The target was a DUF488 domain-containing protein from Pseudomonadota.

Target sequence: MTVFTIGYEGLDIDAFMSLLAEHGIETVVDIRELPLSRKPGFSKKALASVLNLSGLEYVHMVALGCPKLVRDRYQEDGNWKRYTDGFLKHLKTQKAAIDELSELAASSNCALLCYEADFNFCHRSMVANAVRDACGADVEHISATDAKTASPASLRLAFA

Starting minibinder sequence: MEEEIKELKKELNNMIDAYDITKKKAEEQNQKILDSGLPEDSKTYKDMMKILIGLALKRISQYQQIKANAKKLKKLMKKYKKLMKKKNGQ

Here is the predicted structure of the unmutated complex.
């Protein structure tokens, strides 16, 4: 089985929905500690509504969010190693949430949601790795630049 | 068969044009919501968001139809190439 991750940085809700459909996602697992956004459609209530109208499930797992203290410290010092150490320490206390996520990923195509476009600098990578370690899942990071299917523009050119 | 290929190419281009219009409308609607400054729990905001979601779902459906048309066209062009080889090999 595969657990997916996706960041909405640089995406509007329309583009986000298209990426989810392209990858066959059935459940979005929101791992933001504070699920608020100025970007239309990405606050908790709005996103749940969008996904439900599209036939997808929405689950918020706040326990898998990055704690405020870890985020605030990183904002002050820019130290990614300290951030990862702090979040991994937090994650060690969240076995129940990791087990719940692993069970969910076994029964549906799940995408872990956070803000950052680059998965290498987002806690979603550490959560996905924890699921892999718990249940052997493969990890796939969805990128806005990751074209799995031909774009309409490329199809127009292919048959010109 | 040659005429059928022409018709399908025209249809594909028309579908892509419609898809591009829907995409632009979704981008414009997203900007309208952003510029409105409205609270997310207001009726007006929710109504504007429903329009955006409708456009997004329409674009997904349009893309599925484009892919189906492109697959049909590819198949027909393959068949045409085979037919022309057979005629030339006689």
């Amino acid at each position: 089985m595969t657990v997916f991750t996706i960041g909405y940085e640089g995406l509007d809700i329309d583009a986000f929905m298209s990426l989810l459909a392209e990858h066959g996602i059935e459940t979005v697992v929101d791992i933001r500690e504070l699920p608020l956004s100025r970007k239309p459609g990405f606050s908790k209530k709005a996103l749940a509504s969008v996904l439900n109208l599209s036939g997808l499930e929405y689950v918020h797992m706040v326990a898998l969010g990055c704690p405020k203290l870890v985020r605030d410290r990183y904002q002050e010092d820019g130290n990614w190693k300290r951030y990862t150490d702090g979040f991994l320490k937090h994650l060690k206390t969240q076995k129940a949430a990791i087990d719940e996520l692993s069970e969910l990923a076994a029964s549906s195509n799940c995408a872990l949601l956070c803000y950052e476009a680059d998965f290498n600098f987002c806690h979603r990578s550490m959560v996905a790795n924890a699921v892999r370690d718990a249940c052997g899942a493969d990890v796939e990071h969805i990128s806005a630049t990751d074209a799995k299917t031909a774009s309409p523009a490329s199809l127009r050119l292919a048959f010109a | 068969m040659e005429e059928e290929i022409k018709e399908l190419k025209k249809e594909l281009n028309n579908m892509i044009d419609a898809y591009d219009i829907t995409k632009k409308k979704a981008e414009e609607q997203n900007q309208k919501i952003l510029d409105s400054g409205l609270p997310e729990d207001s009726k007006t905001y929710k109504d504007m968001m429903k329009i955006l979601i409708g456009l997004a779902l329409k674009r997904i459906s349009q893309y599925q139809q484009i892919k189906a048309n492109a697959k049909k066209l590819k198949k027909l062009m393959k068949k045409y190439k085979k037919l022309m080889k057979k005629k030339n090999g006689q």

All structures and binding outcomes described here were predicted by computer, and none was measured.

The first trial introduced Asn30→Arg into helix 1 of the binder, where the asparagine only grazed target Asp12 and Pro40. Predicted binding was reduced, so the starting design remained the template, the running best on which each trial was built. The arginine lay against both residues and formed a salt bridge with Asp12, apparent gains that did not explain the result.

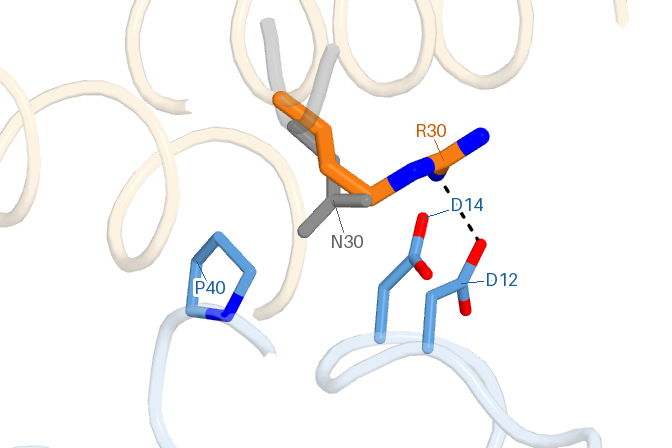
Asn30→Arg beside target Asp12, Asp14 and Pro40, with the old side chain gray, the new one orange and target residues blue. Dashes in these pictures mark polar contacts in a single prediction; the description keeps to bonds found in a majority of the models.

Trial 2 replaced the same lightly engaged residue through Asn30→Tyr. Predicted binding was unchanged, and the template stood. The tyrosine also rested on target Asp12 and Pro40, suggesting that simply filling this space offered little.

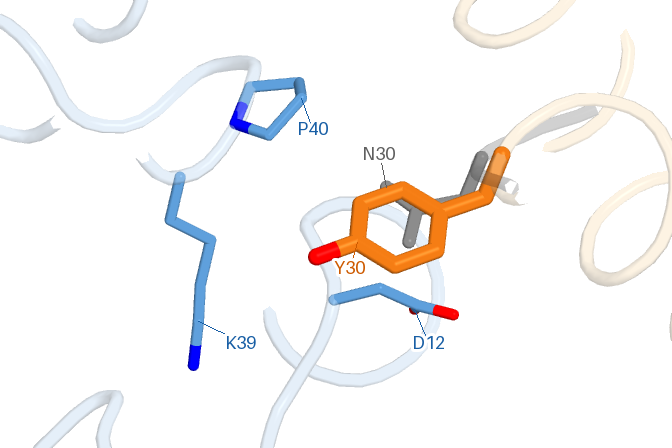
Asn30→Tyr with target Asp12, Lys39 and Pro40.

In trial 3, Ile60→Ala shortened a helix 2 side chain that lay against target Met17 and Ala21. The substitution was predicted to be tolerated but was not adopted. Alanine made no lasting contact, while binder Tyr63 picked up target Ala21 and Glu22, which may have compensated.

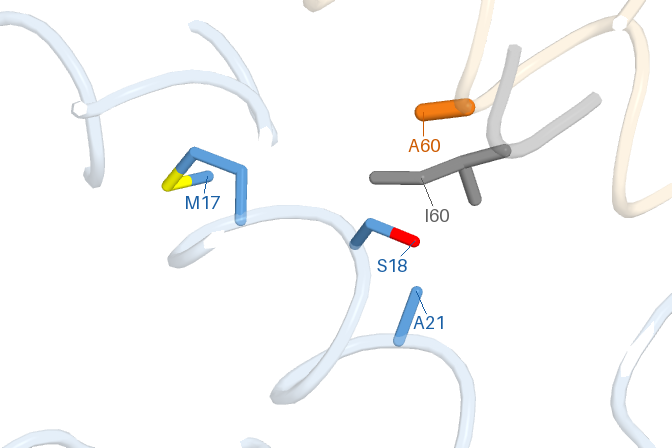
Ile60→Ala with target Met17, Ser18 and Ala21.

Trial 4 made Gln64→Glu at a helix 2 position with no persistent target contact. The variant came out ahead in the prediction and became the template. Glu64 had no regular partner either, although binder Asn30, Tyr63 and Ile66 gained packing with target Asp12, Glu22 and Pro152, respectively. Any benefit was probably indirect.

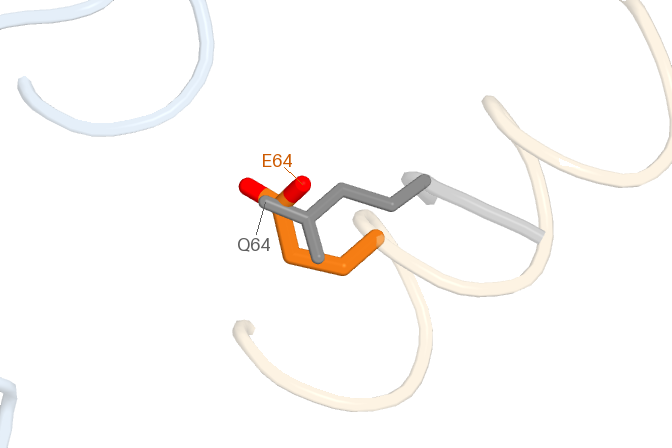
Gln64→Glu, with no target residue near enough to be drawn.

Trial 5 combined Ile33→Ala in helix 1 with Leu57→Val in helix 2, at residues that touched target Pro40 and Ser54, respectively. The calculation disfavored the pair, and it was dropped. Ala33 still reached Pro40, whereas Val57 met target Leu53 instead of Ser54. The smaller side chains may have buried less nonpolar surface, but their separate effects were unknown.

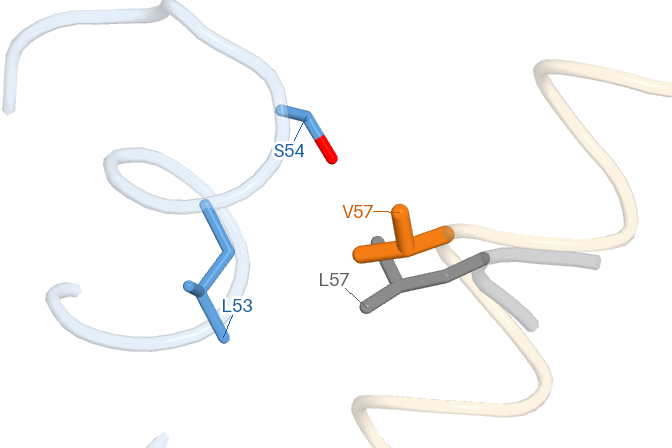
Leu57→Val with target Leu53 and Ser54.

In trial 6, Glu40→Asp altered a residue in the loop between the binder's helices that brushed target Ser37. The predicted effect was neutral, and glutamate was retained. The shorter aspartate had no stable contact, so the original one probably mattered little.

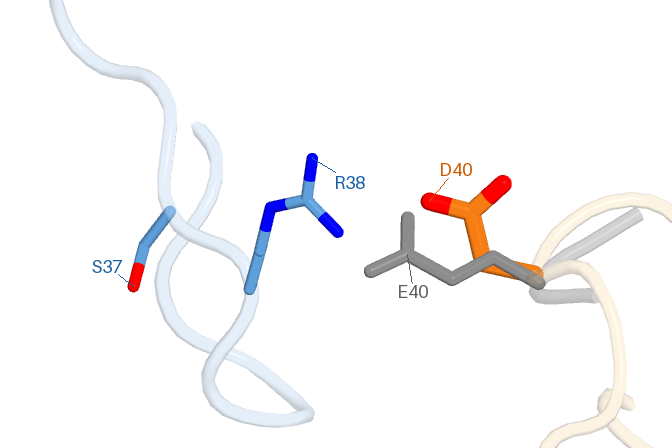
Glu40→Asp with target Ser37 and Arg38.

Trial 7 placed Tyr19→Ile in helix 1, where the aromatic ring rested on target Pro152. The substitution was predicted to be severely damaging and was discarded. Isoleucine only skimmed target Leu155, while binder Asp20 lost its salt bridge to target Arg156 and binder Arg59 its hydrogen bond to target Ser18. Aromatic rings stack well on proline, and a shorter, branched side chain probably could not provide the same support for neighboring contacts.

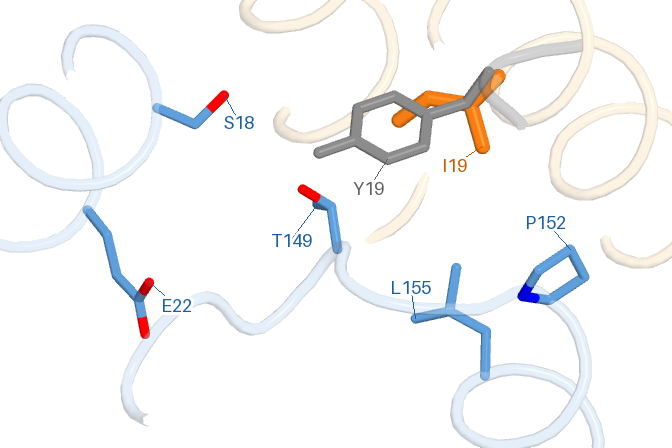
Tyr19→Ile with target Ser18, Glu22, Thr149, Pro152 and Leu155.

Trial 8 paired Ile53→Val and Lys81→Arg in helix 2; the isoleucine touched target Val50, and the lysine had no regular partner. Predicted binding was greatly improved, and both substitutions entered the template. Val53 nestled among target Met17, Val50 and Leu53, and binder Tyr45 gained a hydrogen bond to the backbone of target Gly41, while Arg81 remained unengaged. The smaller valine may have fitted this hydrophobic patch more closely, although neither substitution was tested alone.

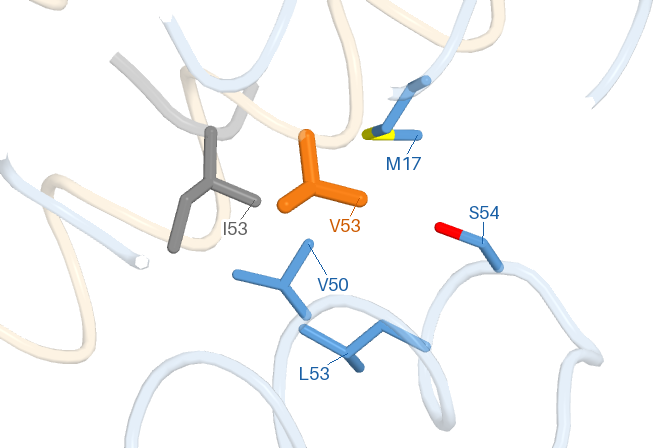
Ile53→Val with target Met17, Val50, Leu53 and Ser54.

In trial 9, Leu52→Phe enlarged a helix 2 residue that lay against target Ile13. The calculation favored it, and it was carried forward. The binder shifted on the target, with the ring now against target Pro40, Gly41 and Ala46, whose compact shapes plausibly suited a flat aromatic group. Binder Ile33 and Leu34 left Pro40, while binder Tyr19 gained a hydrogen bond to target Asp14 and binder Lys23 a salt bridge to target Asp12.

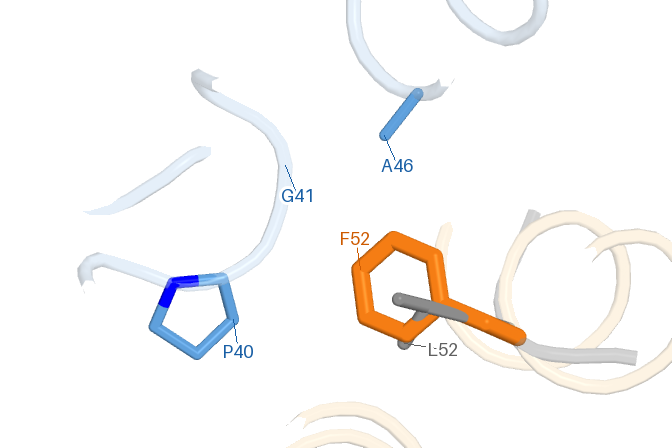
Leu52→Phe with target Pro40, Gly41 and Ala46, the old binder superimposed on the new pose.

Trial 10 introduced Asn13→Tyr and Gln31→Tyr in helix 1, where the asparagine hydrogen-bonded to target Arg156 and the glutamine grazed target Arg38. The pair came out level in the prediction and was not kept. Tyr13 leaned on Arg156 and hydrogen-bonded to the backbone of target Phe159 and Ala160, while Tyr31 stayed marginal. The new contacts may merely have replaced the old.

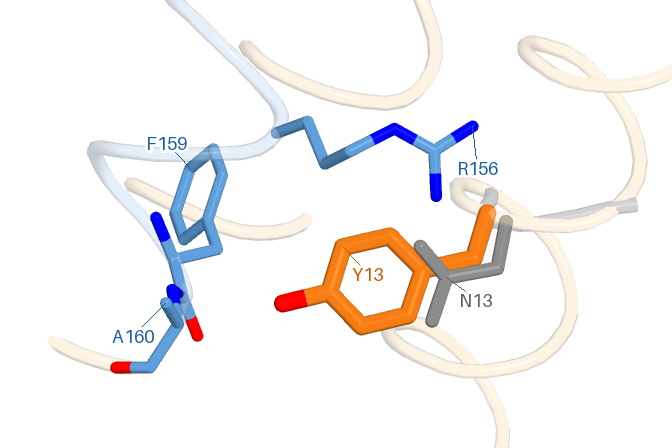
Asn13→Tyr with target Arg156, Phe159 and Ala160.

Trial 11 tested Asn69→His at a helix 2 site lacking sustained target contact. Predicted binding was unaffected, and the template stood. Histidine likewise found no partner, consistent with a position outside the interface.

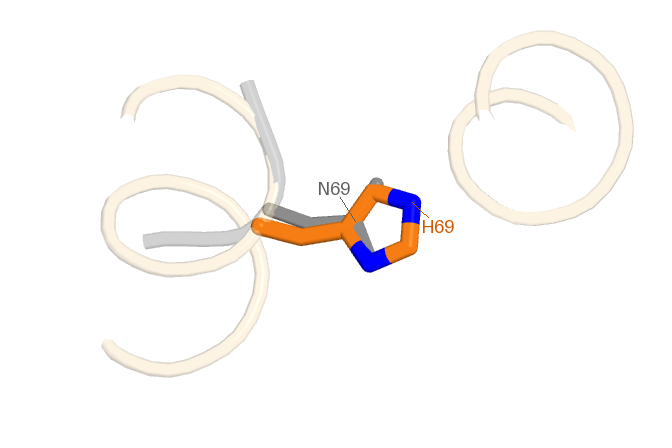
Asn69→His, with no target residue within drawing range.

Trial 12 combined Phe52→Leu with Lys74→Tyr in helix 2. The phenylalanine covered target Pro40, Gly41 and Ala46, and the lysine lay along target Phe159. The predicted effect was strongly negative, and both were rejected. Tyr74 kept the Phe159 contact, but Leu52 returned to target Ile13 and the binder shifted, losing the links from its Tyr19 and Lys23 to target Asp14 and Asp12. This mirrored trial 9 and pointed to the loss of Phe52, though Tyr74 may have contributed.

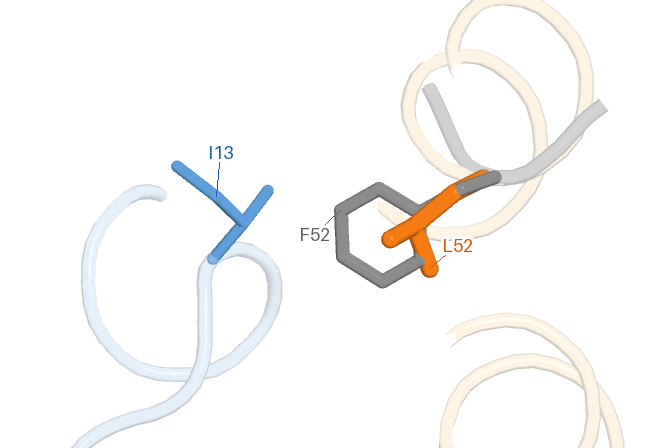
Phe52→Leu with target Ile13, the old binder superimposed on the new pose.

In trial 13, Glu64→Gln reverted a residue that by then hydrogen-bonded to target Ser18. The reversion was predicted to be tolerated, and Glu64 stayed in the template. Glutamine lost the bond, suggesting that it was worth little and that the advantage in trial 4 depended on the earlier sequence or pose.

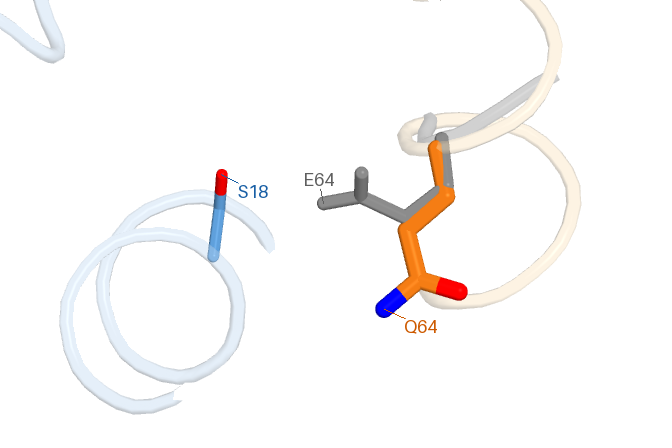
Glu64→Gln with target Ser18.

Trial 14 made Ile16→Val in helix 1, against target Pro152 and Arg156. The calculation showed no clear preference, and isoleucine was retained. Valine reached both residues, so the extra carbon of isoleucine appeared dispensable.

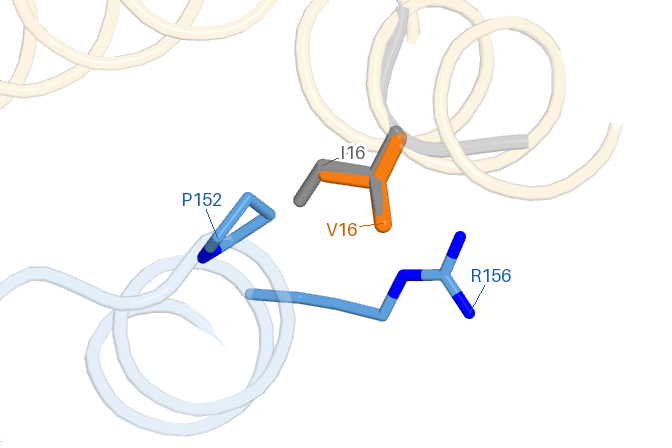
Ile16→Val with target Pro152 and Arg156.

Trial 15 joined Gln31→Tyr, at the residue grazing target Arg38, to Ile66→Met, at a helix 2 residue seated on target Pro152. Predicted binding was essentially unchanged, and neither was adopted. Tyr31 again made only glancing contact, as did Met66 with target Pro152 and Leu155. Binder Tyr63 moved from target Pro152 to Ala150 and binder Ile60 reached target Asp14, perhaps offsetting the looser packing.

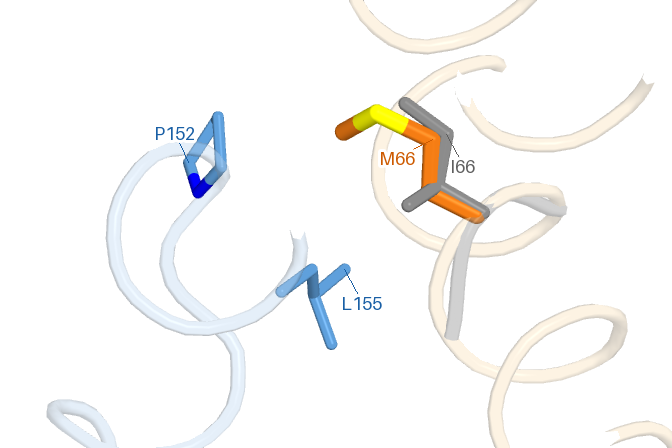
Ile66→Met with target Pro152 and Leu155.

In trial 16, Arg59→Gln replaced a helix 2 residue that formed salt bridges with target Asp12 and Asp14 and lay against Ile13 and Asp14. The substitution was predicted to be advantageous and joined the template. Glutamine stayed against Asp14 and hydrogen-bonded to it, while binder Ile60 gained contact with target Ile13 and Asp14. Exposed salt bridges often yield little net energy, and the shorter side chain may have let the helix settle closer.

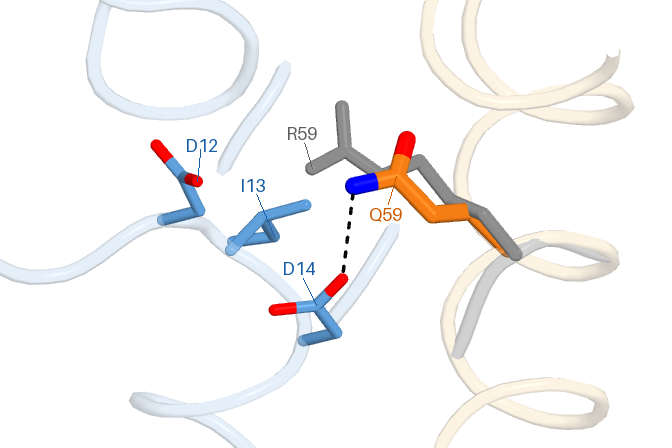
Arg59→Gln with target Asp12, Ile13 and Asp14.

Trial 17 paired Leu12→Phe in helix 1 with Glu64→Asn; the leucine touched target Phe159, and the glutamate hydrogen-bonded to target Ser18. The variant came out even in the prediction and was set aside. Phe12 spanned target Leu155 and Phe159, but Asn64 scarcely reached Ser18, and binder Asn13 lost its hydrogen bond to target Arg156. Gains and losses may have cancelled.

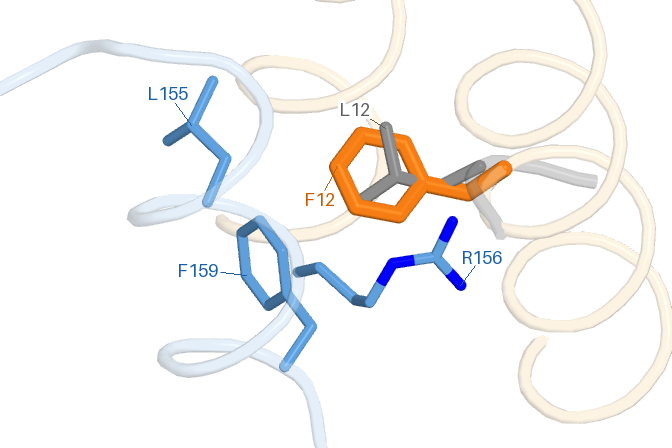
Leu12→Phe with target Leu155, Arg156 and Phe159.

Trial 18 introduced Tyr45→Glu early in helix 2, where the tyrosine lightly touched target Lys45. The predicted effect was negligible, and the template was kept. Binder Glu45 and Asp41 both formed salt bridges with that lysine, possibly too exposed to water to add much.

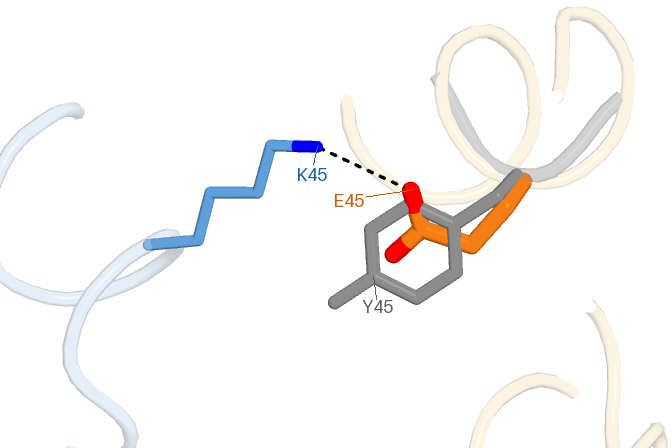
Tyr45→Glu with target Lys45.

The best design was the template from trial 16, carrying Leu52→Phe, Ile53→Val, Arg59→Gln, Gln64→Glu and Lys81→Arg. Its predicted binding was greatly improved over the start, and its interface was modelled with confidence.

Final sequence: MEEEIKELKKELNNMIDAYDITKKKAEEQNQKILDSGLPEDSKTYKDMMKIFVGLALKQISQYEQIKANAKKLKKLMKKYRKLMKKKNGQ

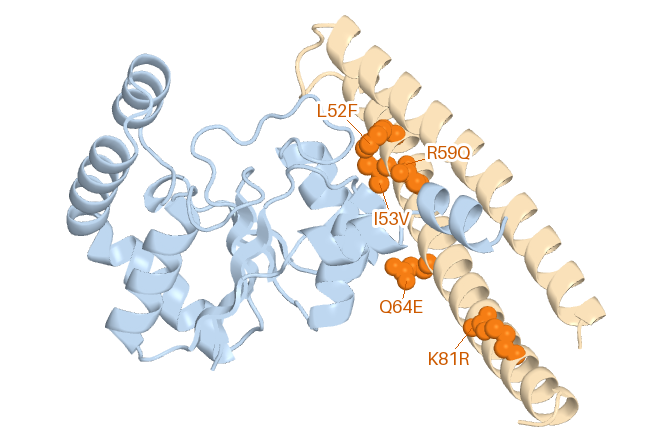
The final complex, with the target pale blue, the binder pale orange and side chains that differ from the start as orange spheres.

Overall, the predictions favored aromatic binder residues against the target's prolines: Tyr19 on Pro152, with a hydrogen bond to target Asp14, and Phe52 on Pro40, Gly41 and Ala46. They also preferred neutral glutamine to arginine at binder position 59, beside target Asp14. A compact valine at 53 was favored, though tested only alongside Arg81, and it ended against target Ser49, with binder Leu57 covering target Val50 and Leu53. Elsewhere in the modelled interface, binder Leu12, Leu73, Lys74 and Met77 enclosed target Phe159, the binder's acidic Asp17 and Asp20 paired with target Arg156, and binder Tyr63 spanned target Asp14, Ala15, Ser18 and Pro152, although most of these positions were never varied.

The calculation disfavored aliphatic replacements for the rings at binder positions 19 and 52, arginine at 30, and shrinking 33 and 57 together. Added salt bridges brought no predicted gain at 30 or 45, so close fit appeared to matter more than extra charge pairing.